Scientist: The target is DRTGG domain-containing protein, from Eubacteriales, and the binder is an antibody Fv.
Target sequence: MTNLELEGLGFVPAGPVPEHEVTGGFCCDLLSWAMSRCTEGKVWFTVMGNINTVAVASLADAAAVVLCQEATWMPDALERAAQQGVALFTTDLPAYEAALVLARRLGQL
Starting HC and LC, each numbered straight through from 1: VH: QVQLLQSGAELVRPGASVTLSCKASGYTSTDFEFHWVKQTPVRGLDWIGAFETYSGATASNQKVKGRAILTADKSSSTAYMELRSLTSEDSAVYYCTRWDAFEGLHVWGTGTTVTVSS VL: DVLMTQTPLSLPVSLGGQASISCRSSQSLSKSISNRVLEWYLQKPGQSPKLLIYKASNRFSGVPDRFSGSGSGTDFTLKISRVETEDLGVYYCFQSAGSPHTFGGGTKLEIK

Here is the predicted structure of the unmutated complex.
């Protein structure tokens, strides 16, 4: 699947969605750990809506970042994501529940 | 320009606790990841742990797990490390540092010397 | 823990000479991970550590081009051409690929 299908799963785009293959899900709320453990094509579920989250996602070549639990993206993060081609989304779901939605779509459940 | 101002030197007895502070200034957001690093002449630099101010998430070196408590106060832009049950092995200089996704640990405080002596 | 072994522990050099410092990890790091999570720091006498190299080979802003980093997997090298007096101090490698994050034991660069 690609990240273009994430809207159909109920994840709301927060800007342009440059197409990227999805390789799996990833959950992390500590940026330095995400930097070393997020890999290409991951959909990253987090509550950290700042510019550094976007930087990590760009460097890791993540397929998307989904901001969970009604958290909001900072304006500078949205601008940087558009510049660097990082797809951002939001959801009202907690990270675990959001990850399960993706895992079901990927046939991992 | 981001600066990290650390609390002053500490002289403490074995078995006591100490709380070190690290105030960040000169940045536009309080949402940063702070790391703590211990330094001794024998062992050099030892990573202690990290605290993410946005999420409240923390990680710590297993050597200090349960004794090192990392927190922050976003309103004062201050990170804290409490070390409990001190021994002479805890005598060291302790640095706070701020992590950045592109350039790692590029902002460092000046260090706080902790001396554990009876 | 990922052990970072630095050699040598002490490195005397002549002014204007070349220095080479080795850092070896106890576990193989992937090329992409090692490139993102391996750094070199210099601590000059009486100062806090300062970043020299990030992502294994990228010089931090203001670091002279006589410093170069290389390596992947388990083996990483910092080279300093034309050593100057301001280069004296202790050099540390650092990895954040594993938990805990770990520093090498340090290499003291000194003039012969």
């Amino acid at each position: 699947m690609t990240n273009l299908e994430l809207e159909g799963l109920g994840f709301v785009p927060a800007g342009p969605v440059p197409e990227h293959e999805v390789t799996g899900g990833f959950c992390c709320d500590l940026l330095s750990w995400a930097m070393s453990r997020c890999t290409e094509g991951k959909v990253w579920f987090t509550v950290m809506g700042n510019i550094n989250t976007v930087a990590v996602a760009s460097l890791a070549d993540a397929a998307a970042v989904v901001l969970c639990q009604e958290a909001t993206w900072m304006p500078d993060a949205l601008e940087r994501a558009a510049q660097q081609g990082v797809a951002l989304f939001t959801t009202d779901l907690p990270a675990y529940e959001a990850a399960l939605v993706l895992a079901r779509r990927l046939g991992q459940l | 320009q981001v600066q990290l101002l650390q609390s002053g030197a500490e002289l403490v007895r074995p078995g006591a606790s100490v709380t070190l502070s690290c105030k960040a200034s000169g940045y536009t957001s309080t949402d940063f990841e702070f790391h703590w690093v211990k330094q001794t002449p024998v062992r050099g630099l030892d990573w202690i742990g990290a605290f993410e101010t946005y999420s409240g998430a923390t990680a710590s070196n297993q050597k200090v797990k349960g004794r090192a408590i990392l927190t922050a106060d976003k309103s004062s832009s201050t990170a804290y490390m409490e070390l409990r049950s001190l021994t002479s092995e805890d005598s060291a200089v302790y640095y706070c540092t701020r992590w950045d996704a592109f350039e790692g640990l590029h902002v460092w405080g000046t260090g706080t010397t902790v001396t554990v002596s009876s | 823990d990922v052990l970072m072994t630095q050699t040598p522990l002490s490195l005397p050099v002549s002014l204007g000479g070349q220095a080479s410092i080795s850092c070896r990890s106890s576990q193989s790091l992937s090329k992409s991970i090692s490139n993102r999570v391996l750094e070199w720091y210099l601590q000059k006498p009486g100062q806090s550590p300062k970043l020299l190299i990030y992502k294994a080979s990228n010089r931090f802003s203001g670091v002279p081009d006589r410093f170069s980093g290389s390596g992947s997997g388990t083996d990483f090298t910092l080279k300093i051409s034309r050593v100057e007096t301001e280069d004296l101090g202790v050099y540390y490698c650092f990895q954040s690929a594993g938990s805990p994050h770990t520093f090498g034991g340090g290499t003291k660069l000194e003039i012969k």
Every structure and outcome we discuss is computed by a structure prediction model; none has been checked at the bench.

Scientist: First trial: Y54K in CDR-H2 of HC. The tyrosine packs on the target's V47, M48 and G49. Tell me whether Y54K leaves the binder binding the target better or worse than the starting design.

Colleague: Better, and by a wide margin in the predictions, so K54 is carried forward. The lysine itself touches only M48. Nearby, HC A57 picks up the target's L30, and HC F102 picks up I51 and R80. Swapping a bulky ring for a slimmer, charged chain may let the neighbours settle closer, but the contacts don't fully explain so large a gain.

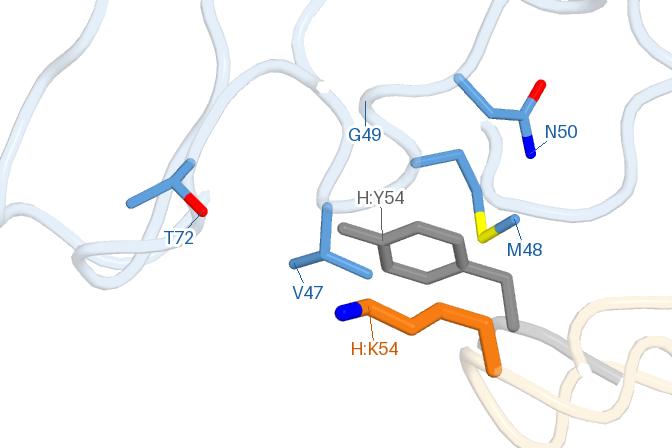
HC Y54K beside the target's V47, M48 and G49, with the old side chain in gray, the new one in orange and the target's residues in blue. The close-ups each come from a single predicted structure, whose polar contacts are dashed; the text counts only contacts that most of the models share.

Scientist: Next, three swaps together: HC E33R in CDR-H1, HC K54E in CDR-H2 and LC S32E in CDR-L1. E33 packs on the target's L30 and S32 and hydrogen-bonds to the backbone of L31 and S32 and to S32's side chain. K54 packs on M48, and LC S32 has no steady contact. True or false: the E33R + K54E + S32E variant binds the target less tightly than the running best does.

Colleague: True; it is predicted to bind far less tightly, so all three are dropped. The model no longer settles on a position for the binder, which leaves no new contacts to read. Two of the swaps reverse a charge, and E33 loses an acid that holds several hydrogen bonds, so that is a plausible source of trouble. The trial can't separate the three, though.

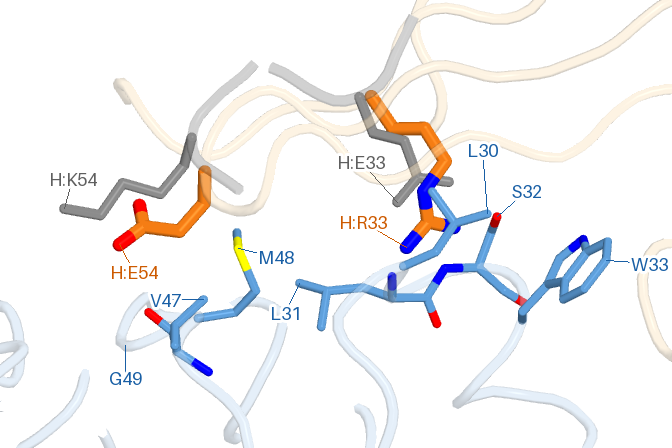
HC E33R and K54E, laid onto the earlier design's pose, near the target's L30, L31, S32 and M48.

Scientist: HC E52K, alone, in CDR-H2. The glutamate packs on the target's M48. Can I order E52K without worrying about losing binding?

Colleague: No, predicted binding drops sharply, and E52 stays. Again the model finds no dependable placement. Because this swap is alone, the loss belongs to it. The likely culprit is the change from negative to positive charge, although M48 is uncharged, so the listed contact doesn't show what the acid is doing.

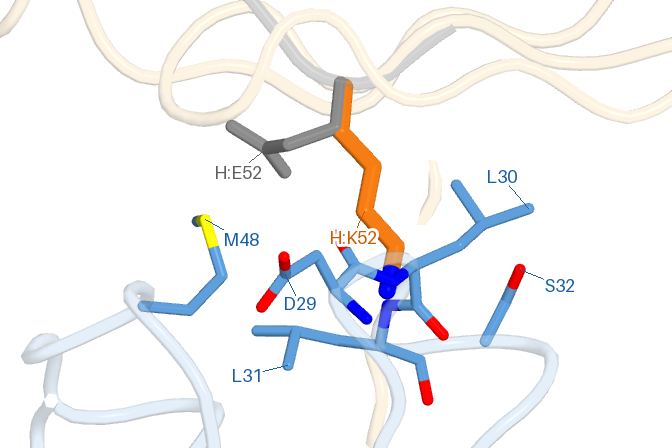
HC E52K, laid onto the earlier design's pose, near the target's D29, L30, S32 and M48.

Scientist: Now A59T in CDR-H2 with D100S and A101Y in CDR-H3, all in HC. A59 packs on the target's W33. D100 just grazes N52, while A101 packs on N52 and hydrogen-bonds to it through its own backbone. Does A59T + D100S + A101Y leave binding intact?

Colleague: No, the predictions have it impairing binding badly, and the running best is unchanged. The binder has no trustworthy pose here either. A large tyrosine where a small alanine sits against the target could well clash, but A59T and D100S came along too, so the blame is shared.

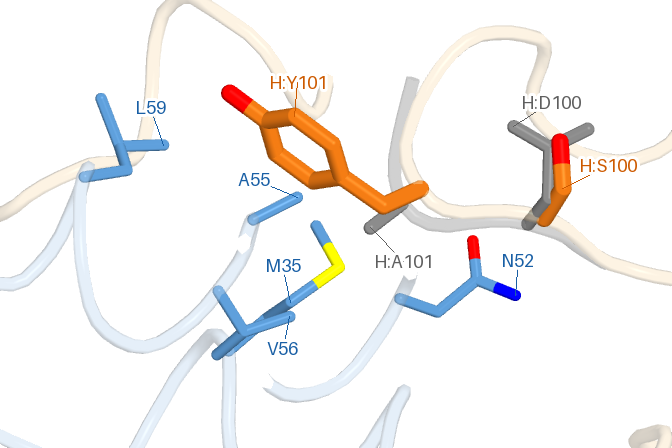
HC D100S and A101Y near the target's M35, N52, A55 and L59.

Scientist: HC H106D, late in CDR-H3. The histidine has no steady contact with the target. Evaluate the effect of H106D on the affinity of the binder for the target.

Colleague: No discernible effect on predicted affinity, so the swap isn't adopted. The aspartate makes no steady contact either, which fits a position off the interface. HC F102 does lose its packing on the target's I51, A55 and R80, yet the prediction shows no matching penalty, and the contacts don't say why.

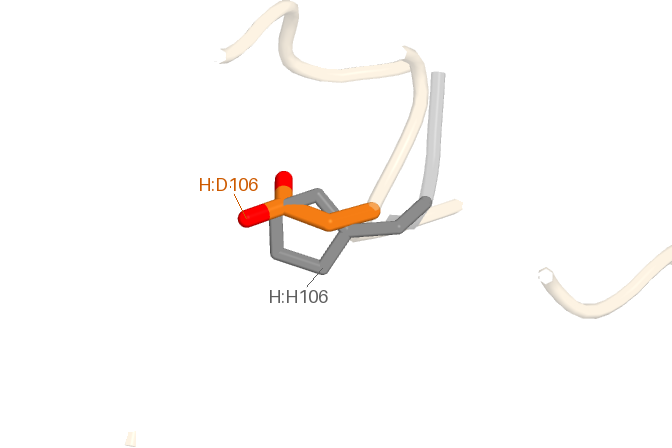
HC H106D, with no target residue close enough to be drawn.

Scientist: I'm thinking about LC S96G for the binder, in CDR-L3. In the running best, the serine only grazes the target's S32 and S36. Worth it?

Colleague: Probably, yes. A plain gain in binding is predicted, and G96 joins K54 in the running best. The glycine grazes the same two residues. What changes is LC R36, which gains a hydrogen bond to the backbone of the target's C38 and packing on A60. Removing a side chain may give the light chain room to adjust, though that is only an inference.

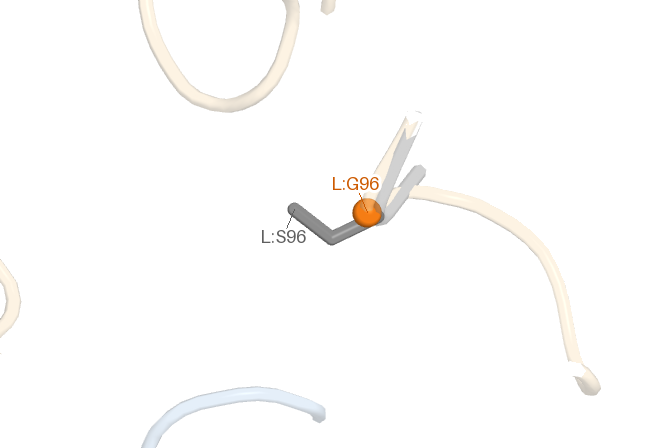
LC S96G, with no target residue close enough to be drawn.

Scientist: Three swaps again: HC E33N in CDR-H1, HC A59L in CDR-H2 and LC R36L in CDR-L1. E33 has its hydrogen bonds to the target's L31 and S32, and A59 packs on W33. R36 hydrogen-bonds to the backbone of M35 and C38 and packs on M35, L59 and A60. Tell me whether E33N + A59L + R36L leaves the binder binding the target better or worse than the running best.

Colleague: Worse, by a large predicted margin, and none is kept. The pose falls apart in the model. Leucine can't replace arginine's hydrogen bonds, and asparagine is shorter than glutamate and carries no charge, so either could hurt. A59L may matter as well; nothing here isolates one.

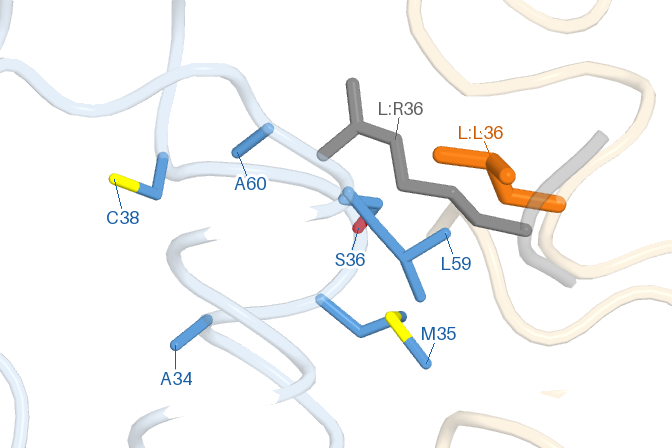
LC R36L, laid onto the earlier design's pose, near the target's M35, C38, L59 and A60.

Scientist: LC G98F, in CDR-L3. The glycine just brushes the target's R37. True or false: the G98F variant binds the target less tightly than the running best does.

Colleague: True, it is predicted to bind less tightly, so G98 stays. The phenylalanine only brushes S36. HC H35 gains a hydrogen bond to the target's S32, but LC R36 loses its hydrogen bonds to the backbone of M35 and C38 and its packing on M35. A big ring in place of glycine probably shifts the loop and costs more than it brings.

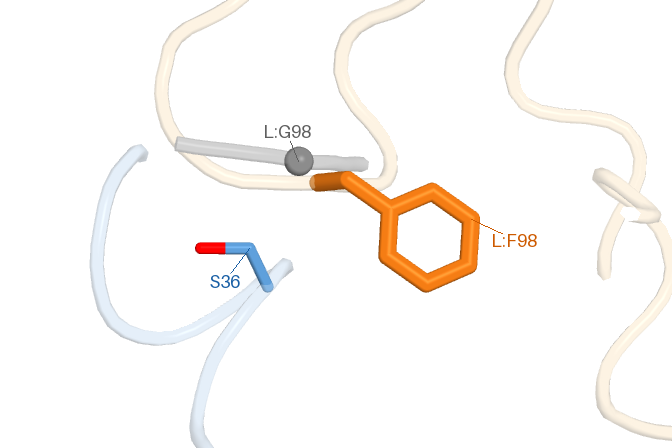
LC G98F near the target's S36, with the old binder laid onto the new pose.

Scientist: HC W99M, in CDR-H3. The tryptophan packs on the target's L31, S32 and M35. Can I order W99M without worrying about losing binding?

Colleague: No, binding is expected to fall a long way, and W99 stays. The methionine still packs on L31 and M35 but not S32, and LC R36 loses its hydrogen bonds to the backbone of M35 and C38. Methionine is greasy too, so the likely lack is the broad aromatic surface.

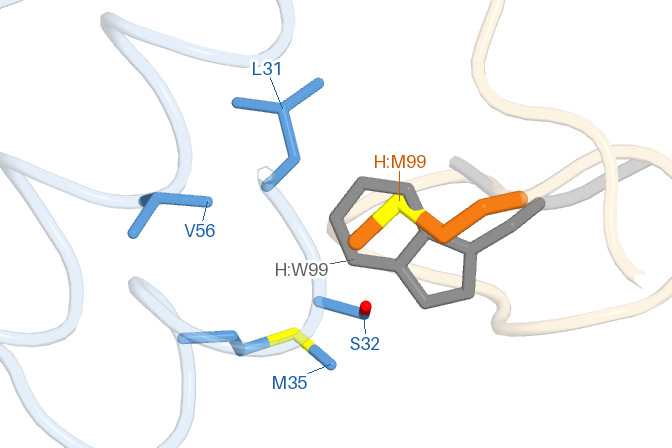
HC W99M near the target's L31, S32 and M35.

Scientist: K54R + S55K in CDR-H2 of HC, plus A97L in CDR-L3 of LC. K54 packs on the target's M48. S55 packs on D29 and hydrogen-bonds to its backbone, and A97 hydrogen-bonds to S36 through its own backbone. Does K54R + S55K + A97L leave binding intact?

Colleague: No, the predictions show it badly impaired, and all three are dropped. Yet some contacts grow: R54 packs on V47 and M48 and hydrogen-bonds to V47's backbone, while L97 keeps its hydrogen bond and packs on S36. K55, however, trades D29 for V47. Losing that small polar contact may matter, but the trial can't single it out.

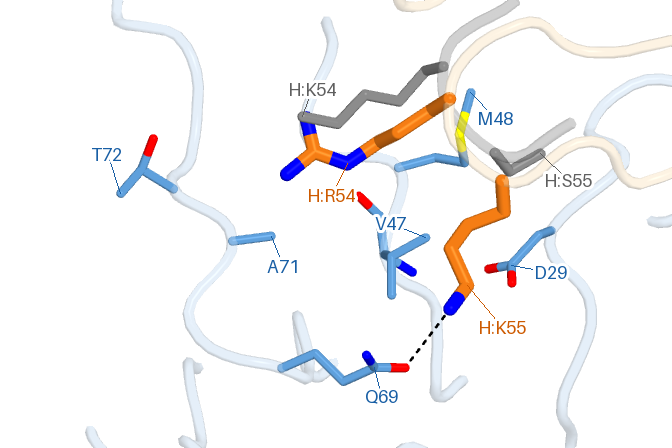
HC K54R and S55K near the target's D29, V47 and M48.

Scientist: LC R36E, alone, in CDR-L1. The arginine has those hydrogen bonds to the backbone of the target's M35 and C38, and packs on M35, L59 and A60. Evaluate the effect of R36E on the affinity of the binder for the target.

Colleague: Predicted affinity decreases, so R36 stays. The glutamate has no steady contact with the target. HC W99 also lets go of M35, and LC A97 loses its hydrogen bond to S36; new contacts from HC H35 and W47 don't make up for it. The shorter, oppositely charged side chain seems unable to do arginine's job.

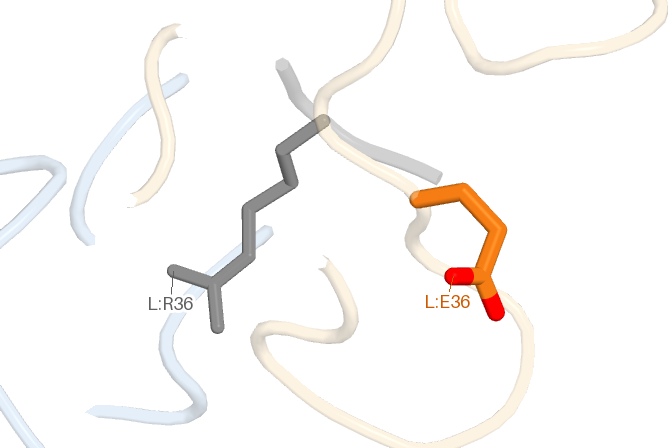
LC R36E, with the old binder laid onto the new pose and no target residue close enough to be drawn.

Scientist: I'm thinking about HC A101D for the binder, in CDR-H3. The alanine packs on the target's N52, with a hydrogen bond from its own backbone. Worth it?

Colleague: Probably not; binding is predicted to fall steeply, and A101 stays. No reliable pose survives. This swap is alone, so the position itself looks sensitive. Aspartate is both larger and charged, and either property could upset a spot where alanine sits snugly.

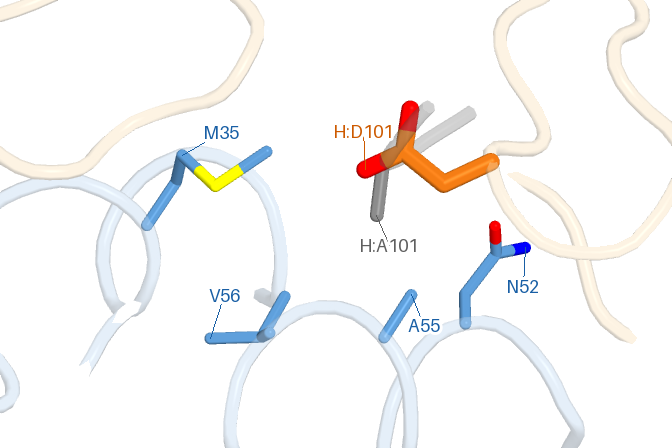
HC A101D, laid onto the earlier design's pose, near the target's M35, N52 and A55.

Scientist: HC S55N, in CDR-H2. The serine packs on the target's D29 and hydrogen-bonds to its backbone. Tell me whether S55N leaves the binder binding the target better or worse than the running best.

Colleague: Neither; predicted binding looks about equal, and S55 is retained. Asparagine keeps the hydrogen bond to D29's backbone but loses the packing. A modest, uncharged polar side chain seems to be enough here.

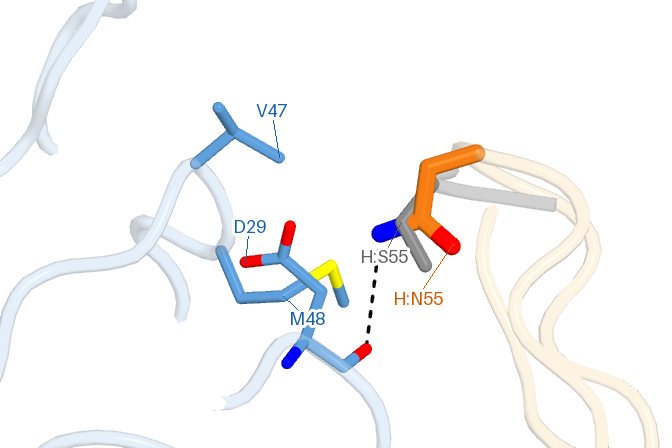
HC S55N near the target's D29, V47 and M48.

Scientist: HC A57S in CDR-H2, with LC G96A and S99D in CDR-L3. A57 packs on the target's D29 and L30, G96 grazes S32 and S36, and S99 packs on W33. True or false: the A57S + G96A + S99D variant binds the target less tightly than the running best does.

Colleague: False; binding is predicted to be roughly equal, and the running best stands. S57 and D99 keep their predecessors' contacts, and A96 still grazes S36. All three new side chains are small, which may be why little moves, though opposing effects could also cancel.

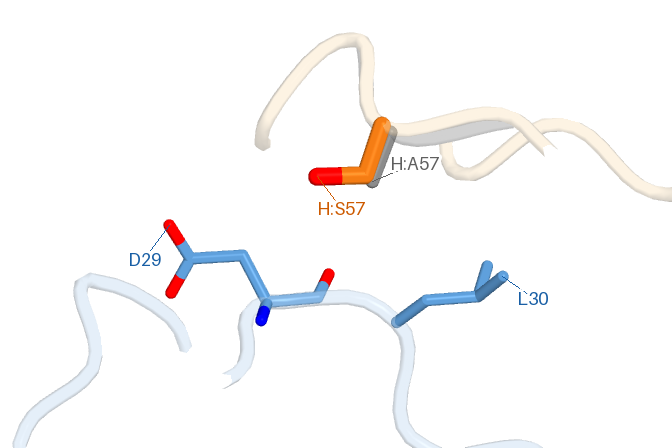
HC A57S near the target's D29 and L30.

Scientist: HC F32L in CDR-H1, LC A56L in CDR-L2 and LC S99N in CDR-L3. F32 and A56 have no steady contact with the target; S99 packs on W33. Can I order F32L + A56L + S99N without worrying about losing binding?

Colleague: Yes, binding should improve, by a plain margin in the predictions, and all three are carried forward. N99 still packs on W33, and the two leucines touch nothing steadily. The contacts don't explain the gain, and the trial doesn't show which swap brings it.

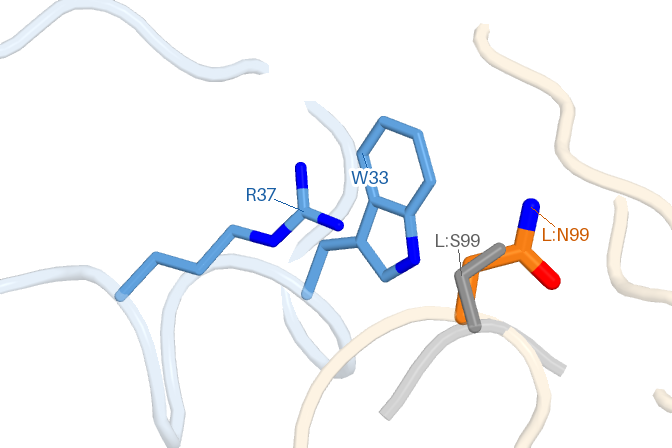
LC S99N near the target's W33 and R37.

Scientist: So which design finishes on top?

Colleague: This last one, predicted to bind far better than the start. It carries Y54K and F32L in HC, and S96G, A56L and S99N in LC.
Final HC and LC: VH: QVQLLQSGAELVRPGASVTLSCKASGYTSTDLEFHWVKQTPVRGLDWIGAFETKSGATASNQKVKGRAILTADKSSSTAYMELRSLTSEDSAVYYCTRWDAFEGLHVWGTGTTVTVSS VL: DVLMTQTPLSLPVSLGGQASISCRSSQSLSKSISNRVLEWYLQKPGQSPKLLIYKLSNRFSGVPDRFSGSGSGTDFTLKISRVETEDLGVYYCFQGAGNPHTFGGGTKLEIK

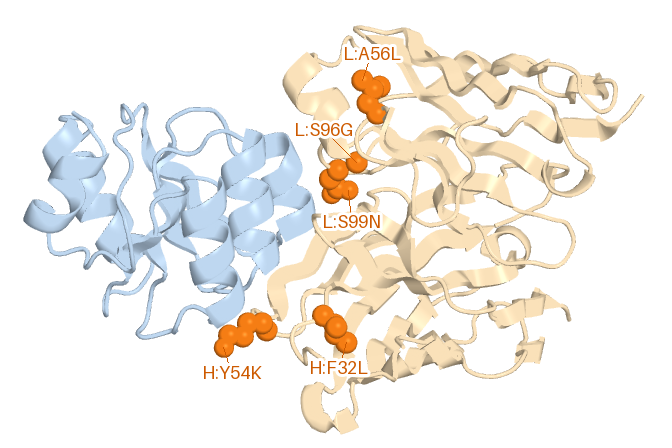
The whole final complex, target in pale blue and binder in pale orange, with the side chains that differ from the start as orange spheres.

Scientist: What does this target want from a binder, then?

Colleague: The predictions favor an acid at HC 52, a broad aromatic at HC 99 over the target's L31, S32 and M35, and a small, uncharged residue at HC 101 against N52. They also favor arginine at LC 36, reaching the backbone of M35 and C38. Single swaps support all four. Glutamate at HC 33 looks just as important, but it was only ever changed alongside other residues.

At HC 54, lysine is favored over tyrosine; arginine and glutamate appear only in losing combinations. HC 55 accepts serine or asparagine beside D29, while lysine is doubtful. HC 57 seems content with alanine or serine, and alanine is the safe choice at HC 59 against W33.

In CDR-L3, keep LC 96 tiny, with glycine favored over serine, and keep glycine at LC 98. LC 99 tolerates small polar residues against W33. The things to avoid are reversed charges at HC 52 and LC 36, and bulk at LC 98. And don't just count contacts: some variants gain them and are still predicted to bind worse.